Engineer: The target is a bacterial antibiotic biosynthesis monooxygenase, with this sequence: MHEGKVHVVALFVAAPGKENELAELLESLVEPTRREAGCIRYDLLRGLPGEAGDFAFVEEWENEATLDAHSRSAHLQAVIPKVVPLLGAPANVARYRQIR

The starting nanobody, numbered sequentially along its chain, is: QVQLQESGGGLVQPGGSLRLSCAASGSISSIFIIGWYRQAPGKQRELVAAIIRGDIIVYADSVKGRFTISRDNAKNTVYLQMNSLKPEDTAVYYCTATNDGFTKSYWGQGTQVTVSS

Here is the predicted structure of the unmutated complex.
């Protein structure tokens, strides 16, 4: 039931005072990404107070090939140079297989 | 594996200049973003400058016009030229690299920059 699918958690920390600007850019990715072939889930989350990350994406993709295509998508590639100067740390992307 | 070695930090008067170097070695073909973060005492880290995909250069607003990031591909070295230095530029400066896919980030040990009269 879980074969081939890839889950992703991407974490973002904003530089001080850049939280709202970062949020707007990350939000701009949601609808274009949800329209990509193989995108099952693409949710933008705001971290609760005291948590390590300010924002997260929780994602699910049909397979590695569809995730790879997402990484090269025009909408993602256009946003990366705008997001990077707003970060307090490099973005962290981790990939998972569902086990239960 | 990517190893990053910073150099060029030190003590400088306000208005002065320093040039930081970051030599990269190891699996350097995997690097997607390379640049500099800084952390001042009691402050959160912030990006200073980065080169994305080897050609797109970005700067934090606080350093635009004063700092220049550049690279020498033959030496696998990235430079940060820091001009018109201010006391608020005082920080530990870290060279950082991130792979394509953003699954790994690499950090140097940091080099101290102190701007005071």
């Amino acid at each position: 039931m879980h074969e081939g699918k890839v889950h992703v958690v991407a974490l973002f920390v904003a530089a001080p005072g850049k939280e709202n600007e970062l949020a707007e850019l990350l939000e701009s990715l949601v609808e274009p990404t949800r329209r990509e072939a193989g995108c099952i889930r693409y949710d933008l989350l705001r971290g609760l107070p005291g948590e390590a990350g300010d924002f997260a994406f929780v994602e699910e993709w049909e397979n590695e090939a569809t995730l790879d295509a997402h990484s090269r998508s025009a909408h993602l590639q256009a946003v990366i140079p705008k997001v990077v100067p707003l970060l307090g740390a490099p973005a962290n992307v981790a990939r998972y297989r569902q086990i239960r | 594996q990517v190893q990053l070695q910073e150099s060029g930090g030190g003590l400088v008067q306000p208005g002065g200049s320093l040039r930081l170097s970051c030599a990269a070695s190891g699996s350097i073909s995997s690097i997607f973003i390379i640049g500099w973060y800084r952390q001042a005492p009691g402050k959160q880290r912030e990006l200073v400058a980065a080169i994305i995909r080897g050609d797109i250069i970005v700067y934090a607003d606080s350093v635009k016009g004063r700092f220049t990031i550049s690279r020498d591909n033959a030496k696998n070295t990235v430079y940060l030229q820091m001009n018109s230095l201010k006391p608020e530029d005082t920080a530990v400066y870290y060279c950082t690299a991130t792979n394509d896919g953003f699954t790994k980030s690499y950090w140097g040990q940091g080099t101290q920059v102190t701007v005071s009269s």

Analyst: All structures and changes in binding here are computed, not measured.

Engineer: How does the first trial, A50R/T98M, change binding?

Analyst: It sharply erodes predicted binding. The binder's Ala50 in CDR2 and Thr98 in CDR3 only graze the target's Val84 and Pro90, and the variant has no reliable pose. Longer side chains may not fit there, though neither change can be blamed alone.

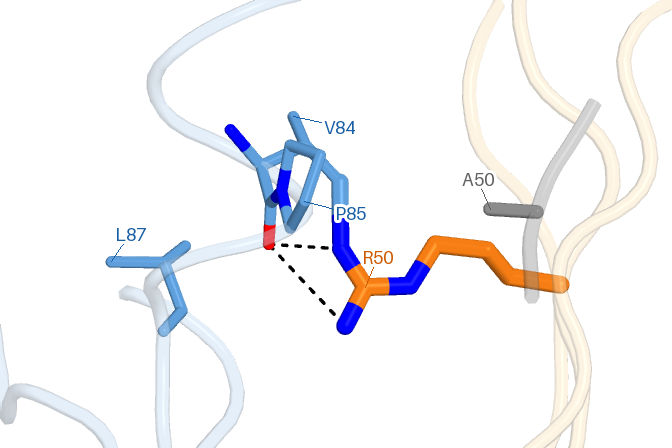
A50R near Val84, Pro85 and Leu87, with the old side chain gray, the new one orange and target residues blue. The close-ups each come from a single predicted structure, whose polar contacts are dashed; the text counts only contacts that most of the models share.

Engineer: Is F32M/S105Y better, worse or equivalent?

Analyst: Far worse in the model. CDR1's Met32 keeps phenylalanine's contact with the target's Ile80. CDR3's Tyr105 retains Pro90, reaches Ala91 and Asn92, and hydrogen-bonds to the backbone of Ala91 and Val93. These added contacts don't explain the loss.

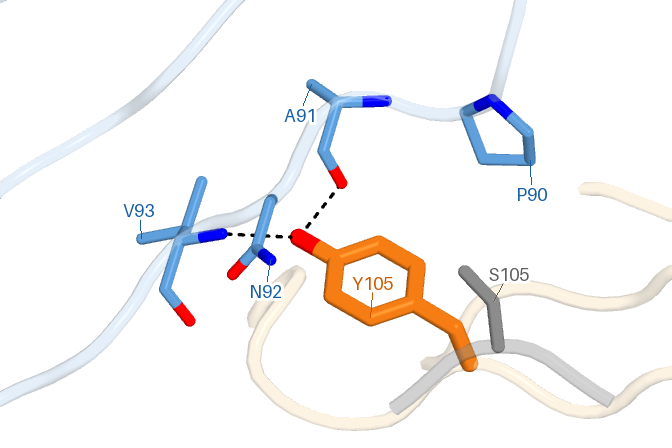
S105Y beside the target's Pro90, Ala91, Asn92 and Val93.

Engineer: How does D100R compare with the incumbent, the best design so far?

Analyst: It is predicted to bind far better and becomes the incumbent. CDR3's Asp100 has no stable contact, and Arg100 lies near the target's like-charged Arg72, which hardly explains a gain. However, the binder's Phe102 now also meets Ala91, and Thr103 meets Val93, so the loop may settle better against the target.

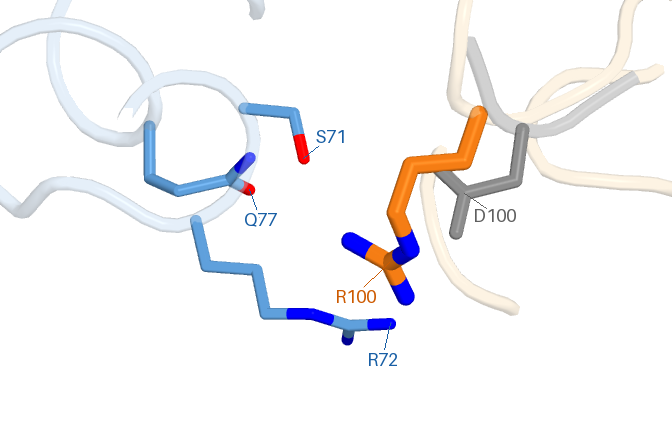
D100R with the target's Ser71, Arg72 and Gln77.

Engineer: Is I33P an improvement?

Analyst: No, a large predicted regression. CDR1's Ile33 brushes the target's helical Ile80 and Val84. Proline rests against Val84 and contacts appear elsewhere, including a salt bridge from Arg100 to the target's Asp68. But the binder's Leu47 loses Pro85 and its backbone hydrogen bond with Leu87, while Val58 loses Pro81. Proline's constrained backbone may shift the whole fit.

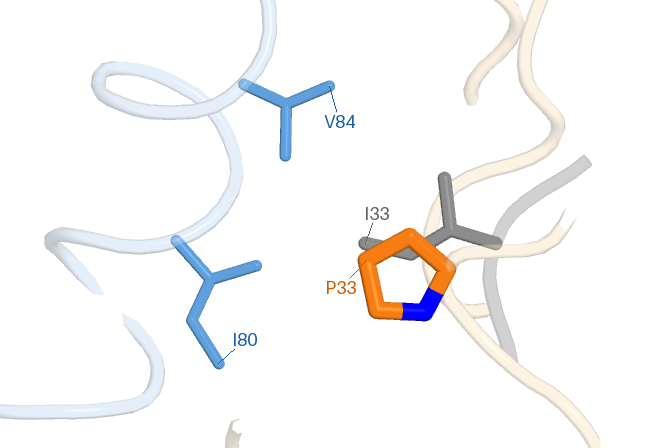
I33P beside the target's Ile80 and Val84.

Engineer: Is I33T a poorer binder than the incumbent?

Analyst: Yes, predicted to be far poorer, with no dependable pose. Threonine is branched like isoleucine but smaller and polar. Despite its light contact with the target, Ile33 seems to matter for its nonpolar bulk and shape.

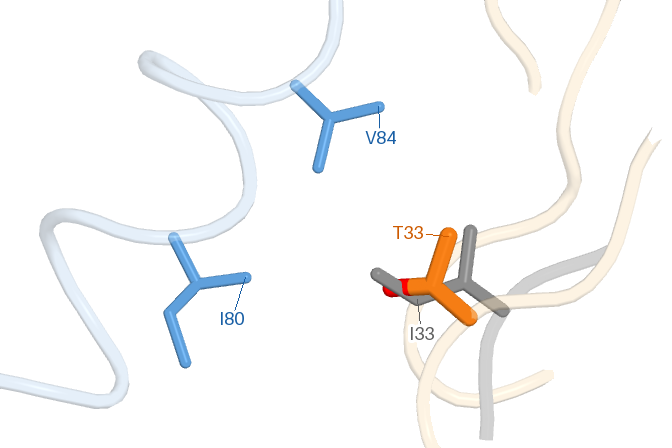
I33T with the target's Ile80 and Val84.

Engineer: Which way does F32Y push binding?

Analyst: Predicted binding stays about level. The binder trades packing against Ile80 for a hydrogen bond to the target's Gln77, which tyrosine's hydroxyl makes possible. The exchange seems even, and Phe32 stays.

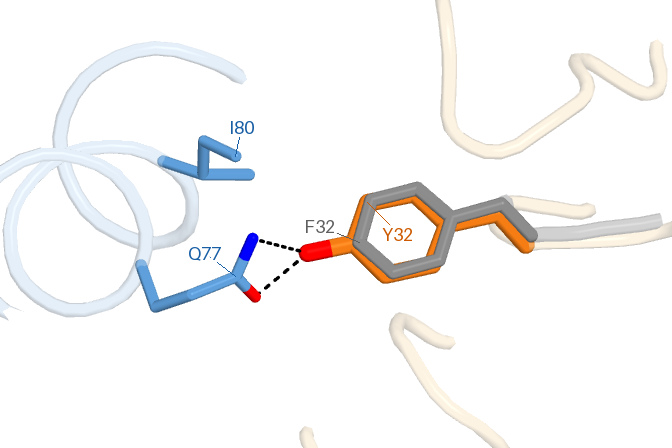
F32Y near the target's Gln77 and Ile80.

Engineer: What does F102W do to binding?

Analyst: It leaves modelled binding much as it is. CDR3's Phe102 lies against the target's Ile80, Ala91 and Val93, with a backbone hydrogen bond to Val93. Tryptophan keeps all that and adds Pro90, but the binder's Thr103 loses Val93. The larger ring is tolerated but not adopted.

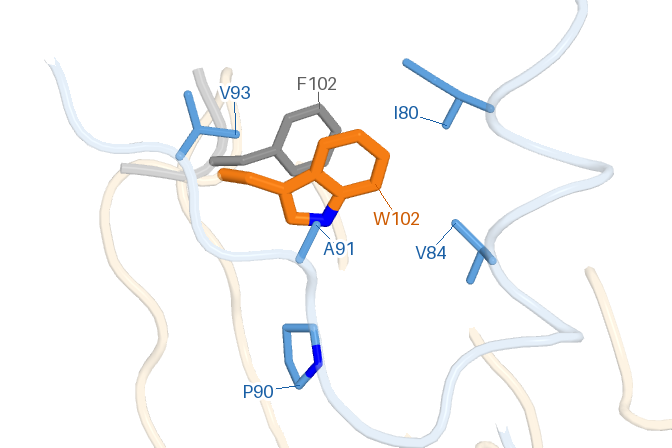
F102W among the target's Ile80, Val84, Pro90, Ala91 and Val93.

Engineer: How do you rate I33L/S105G?

Analyst: A worse binder, by prediction. Leu33 sits against the target's Val84, but Gly105 gives up serine's contact with Pro90. The binder's framework residues Tyr37 and Leu47 also lose their hydrogen bonds to the backbone of Ala89 and Leu87. Either change could be loosening the hold on that target loop.

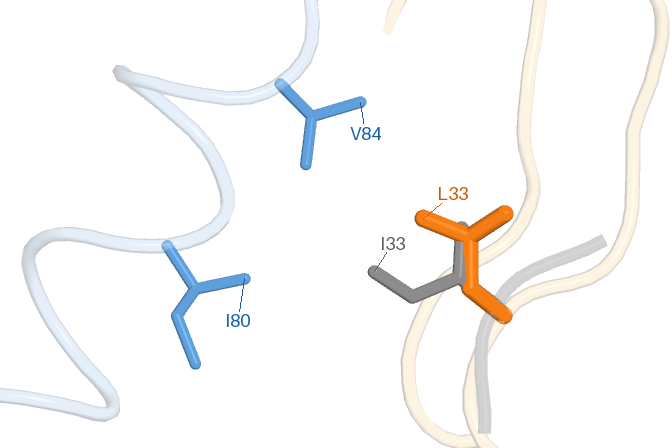
I33L beside the target's Ile80 and Val84.

Engineer: After D55V/G101D, how does the binder compare?

Analyst: It is predicted to bind better, and both changes enter the incumbent. CDR2's position 55 makes no lasting contact before or after. In CDR3, Gly101 only skims the target's Val93, whereas Asp101 forms a salt bridge with Arg95 on the same strand. That charge pairing is a plausible cause, but no variant isolates it.

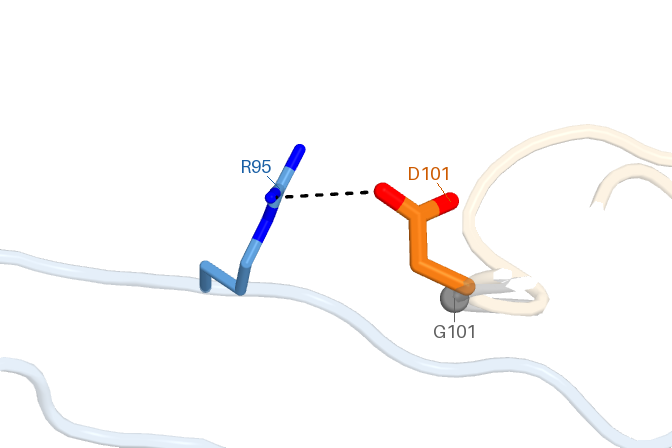
G101D with the target's Arg95.

Engineer: Does D101V/F102I improve on that?

Analyst: No, the prediction is a large regression, without a trustworthy pose. Valine cannot pair with the target's Arg95, and isoleucine may not reach across Ile80 and Val93 as phenylalanine does. Their separate effects are unknown.

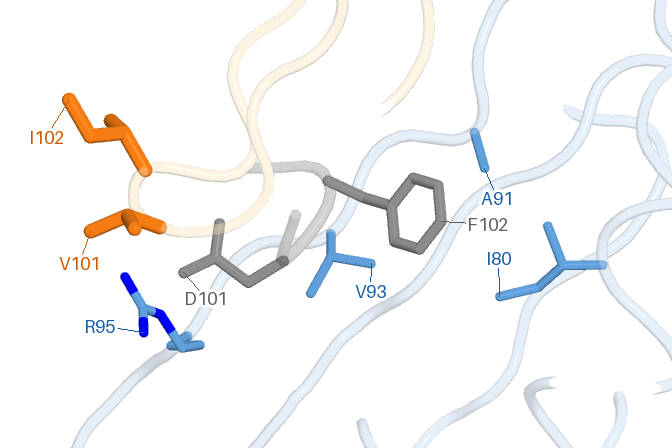
D101V/F102I laid onto the earlier design's pose, near the target's Ile80, Ala91, Val93 and Arg95.

Engineer: Is F102T/S105E a poorer binder?

Analyst: Yes, far poorer in the model, which finds no convincing pose. Threonine removes much of the nonpolar surface facing the target's Ile80 and Val93, while glutamate brings a charge to the position beside Pro90. Either could be costly.

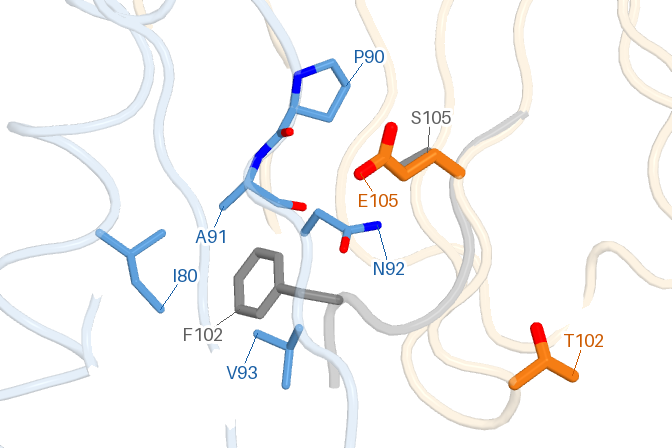
F102T/S105E laid onto the earlier design's pose, by the target's Ile80, Pro90, Ala91, Asn92 and Val93.

Engineer: In which direction does F102W/T103Y move binding?

Analyst: Steeply downward, as computed. Tyr103 keeps threonine's contact with the target's Val93, but Trp102 now only grazes that residue, losing the backbone hydrogen bond and Ile80. The binder's Tyr37 also loses Leu87 and its bond to Ala89, and Val58 loses Val84. F102W alone is neutral in an earlier incumbent, which suggests that Tyr103, or two adjacent bulky rings, displaces the binder.

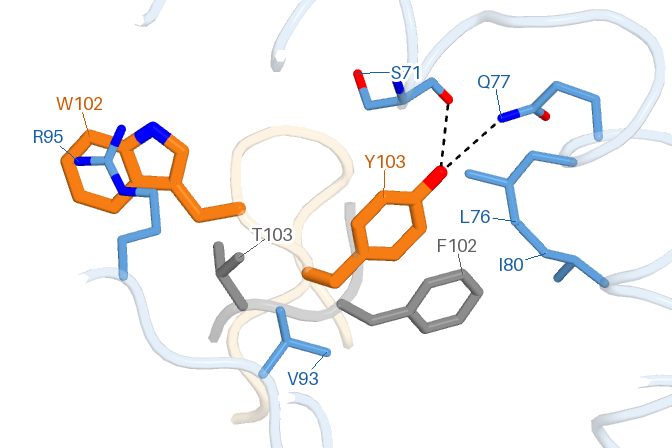
F102W/T103Y with the old binder laid onto the new pose, near the target's Gln77, Ile80, Val93 and Arg95.

Engineer: How does F102M affect binding?

Analyst: Predicted binding is essentially unchanged, so Phe102 stays. Methionine preserves the packing against the target's Ile80 and Val93 and the backbone hydrogen bond, while the binder's Phe32 closes on Ile80. A long nonpolar side chain apparently serves here without being aromatic.

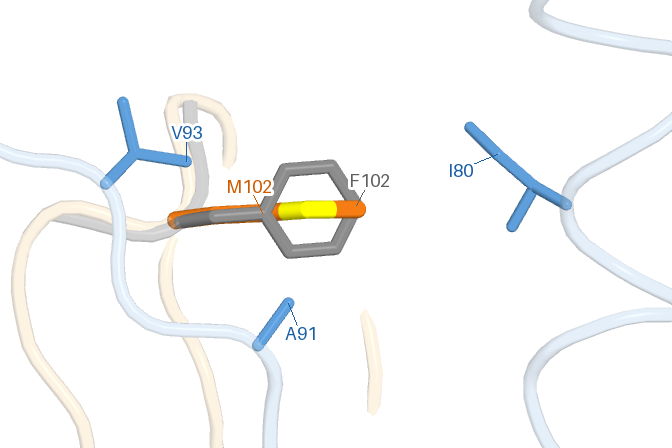
F102M beside the target's Ile80, Ala91 and Val93.

Engineer: And I33F/V58Y: better, worse or equivalent?

Analyst: Predicted to be far worse, with no reliable pose. The binder's Ile33 brushes the target's Val84, and CDR2's Val58 nestles against Pro81, Val84 and Pro85. Aromatic rings may be too bulky for this helix face, though either change could be responsible.

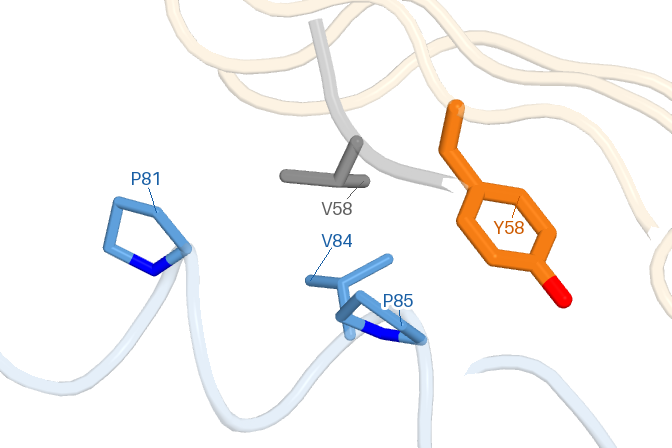
V58Y with the target's Pro81, Val84 and Pro85.

Engineer: How does T98R/F102R stand against the incumbent?

Analyst: It is expected to bind far worse, and no credible pose emerges. The binder's Thr98 lightly touches the target's Pro90, and Phe102 covers Ile80 and Val93. Those nonpolar partners offer little to an arginine's charge, a likely problem at either position.

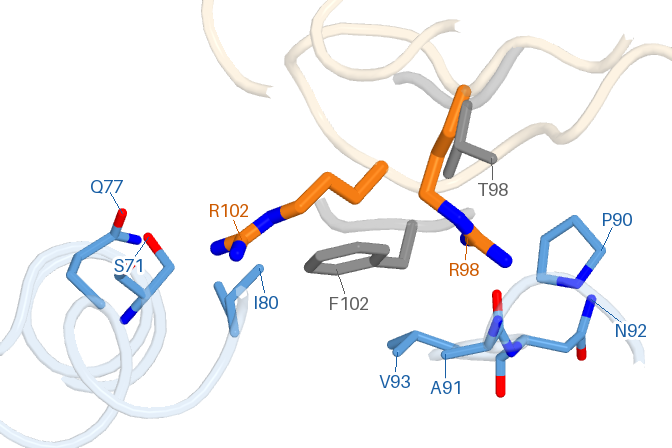
T98R/F102R laid onto the earlier design's pose, near the target's Ile80, Pro90, Ala91 and Val93.

Engineer: Does F32L/Y59K represent an improvement?

Analyst: No, a large computed regression. Phe32 skims the target's Gln77 and Ile80, and leucine only Ile80. In CDR2, Lys59 loses tyrosine's faint contact with Pro85. More tellingly, the binder's Tyr37 loses Leu87, and both it and Leu47 lose their hydrogen bonds to the target backbone. The local contacts don't reveal which change causes this.

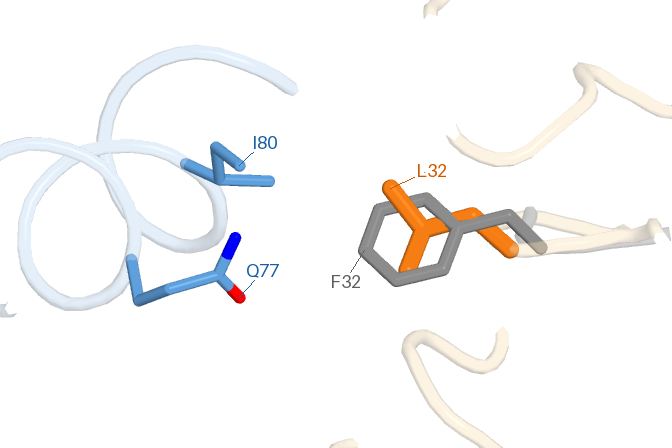
F32L near the target's Gln77 and Ile80.

Engineer: Is F32Y a poorer binder when made in the present incumbent?

Analyst: No, it is again predicted to be equivalent. Tyrosine replaces glancing contacts with the target's Gln77 and Ile80 by a hydrogen bond to Gln77. An exposed bond may gain little over bonding to water, and Phe32 remains.

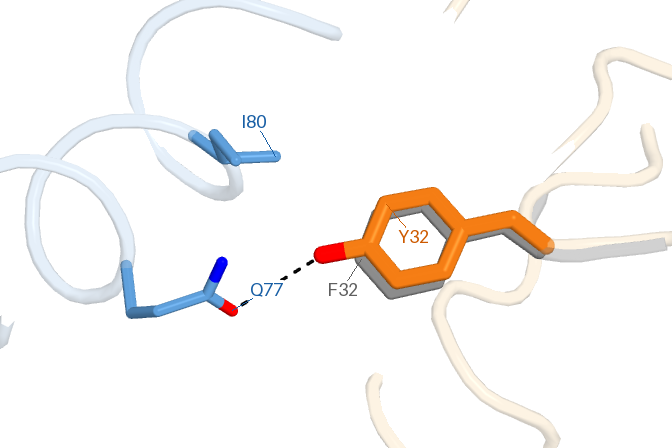
F32Y with the target's Gln77 and Ile80.

Engineer: Where does S30T push binding?

Analyst: Nowhere much, in the prediction. Neither serine nor threonine at this CDR1 position holds a contact with the target, so the extra methyl group seems immaterial and is not kept.

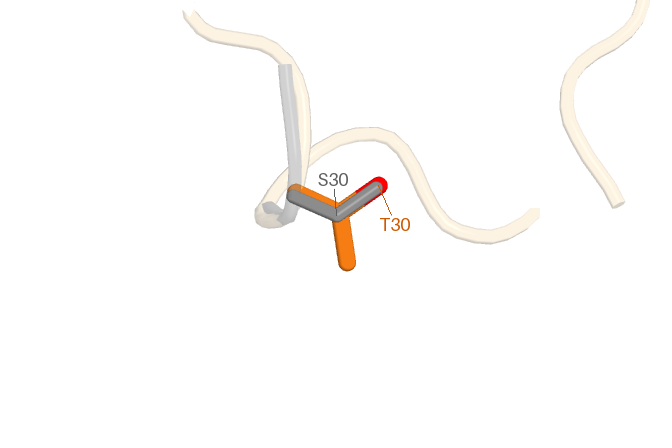
S30T, with no target residue close enough to be drawn.

Engineer: Which design is best overall?

Analyst: The one carrying D55V/D100R/G101D, predicted to bind far better than the start, with a confidently modelled interface: QVQLQESGGGLVQPGGSLRLSCAASGSISSIFIIGWYRQAPGKQRELVAAIIRGVIIVYADSVKGRFTISRDNAKNTVYLQMNSLKPEDTAVYYCTATNRDFTKSYWGQGTQVTVSS

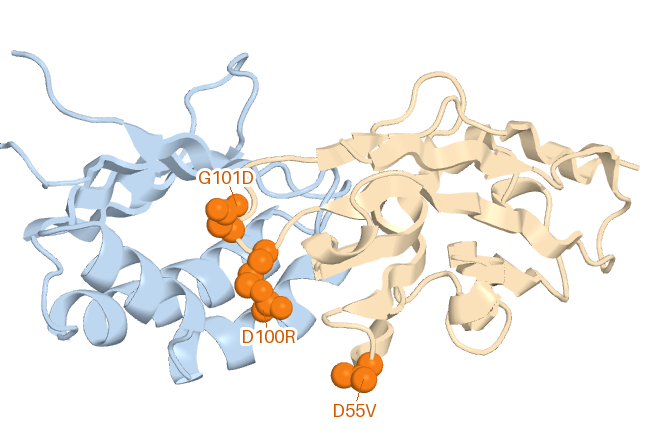
The final complex, with the target pale blue, the binder pale orange and side chains that differ from the start as orange spheres.

Engineer: What does this target want from a binder?

Analyst: The predictions favor nonpolar cover for the target's helix face at Ile80, Pro81, Val84 and Pro85, supplied by the binder's Leu47, Ile52, Ile56 and Val58, with Ile33 retained alongside. They also favor a framework grip on the target loop from Leu87 to Pro90: Tyr37 and Leu47 hydrogen-bond to its backbone, while Trp107, joined by CDR3's Thr96 and Ser105, rests against Pro90. Around the edges, the binder's Arg53 bonds to Gln77, Asp61 pairs with Lys18, and Gln44 meets Pro16.

In CDR3, they favor arginine over aspartate at 100, and a large nonpolar side chain at 102, where phenylalanine, methionine or tryptophan can span the target's Ile80 and Val93. Aspartate at 101, pairing with Arg95, looks useful, though its benefit is seen only together with Val55.

They disfavor proline or threonine at binder position 33. Less certainly, because the changes come in pairs, they disfavor shorter or charged residues at 102 and added bulk at 50, 58, 98, 103 or 105. Extra contacts alone do not ensure better predicted binding, and variants that lose the framework's hydrogen bonds to the target loop consistently fare worse.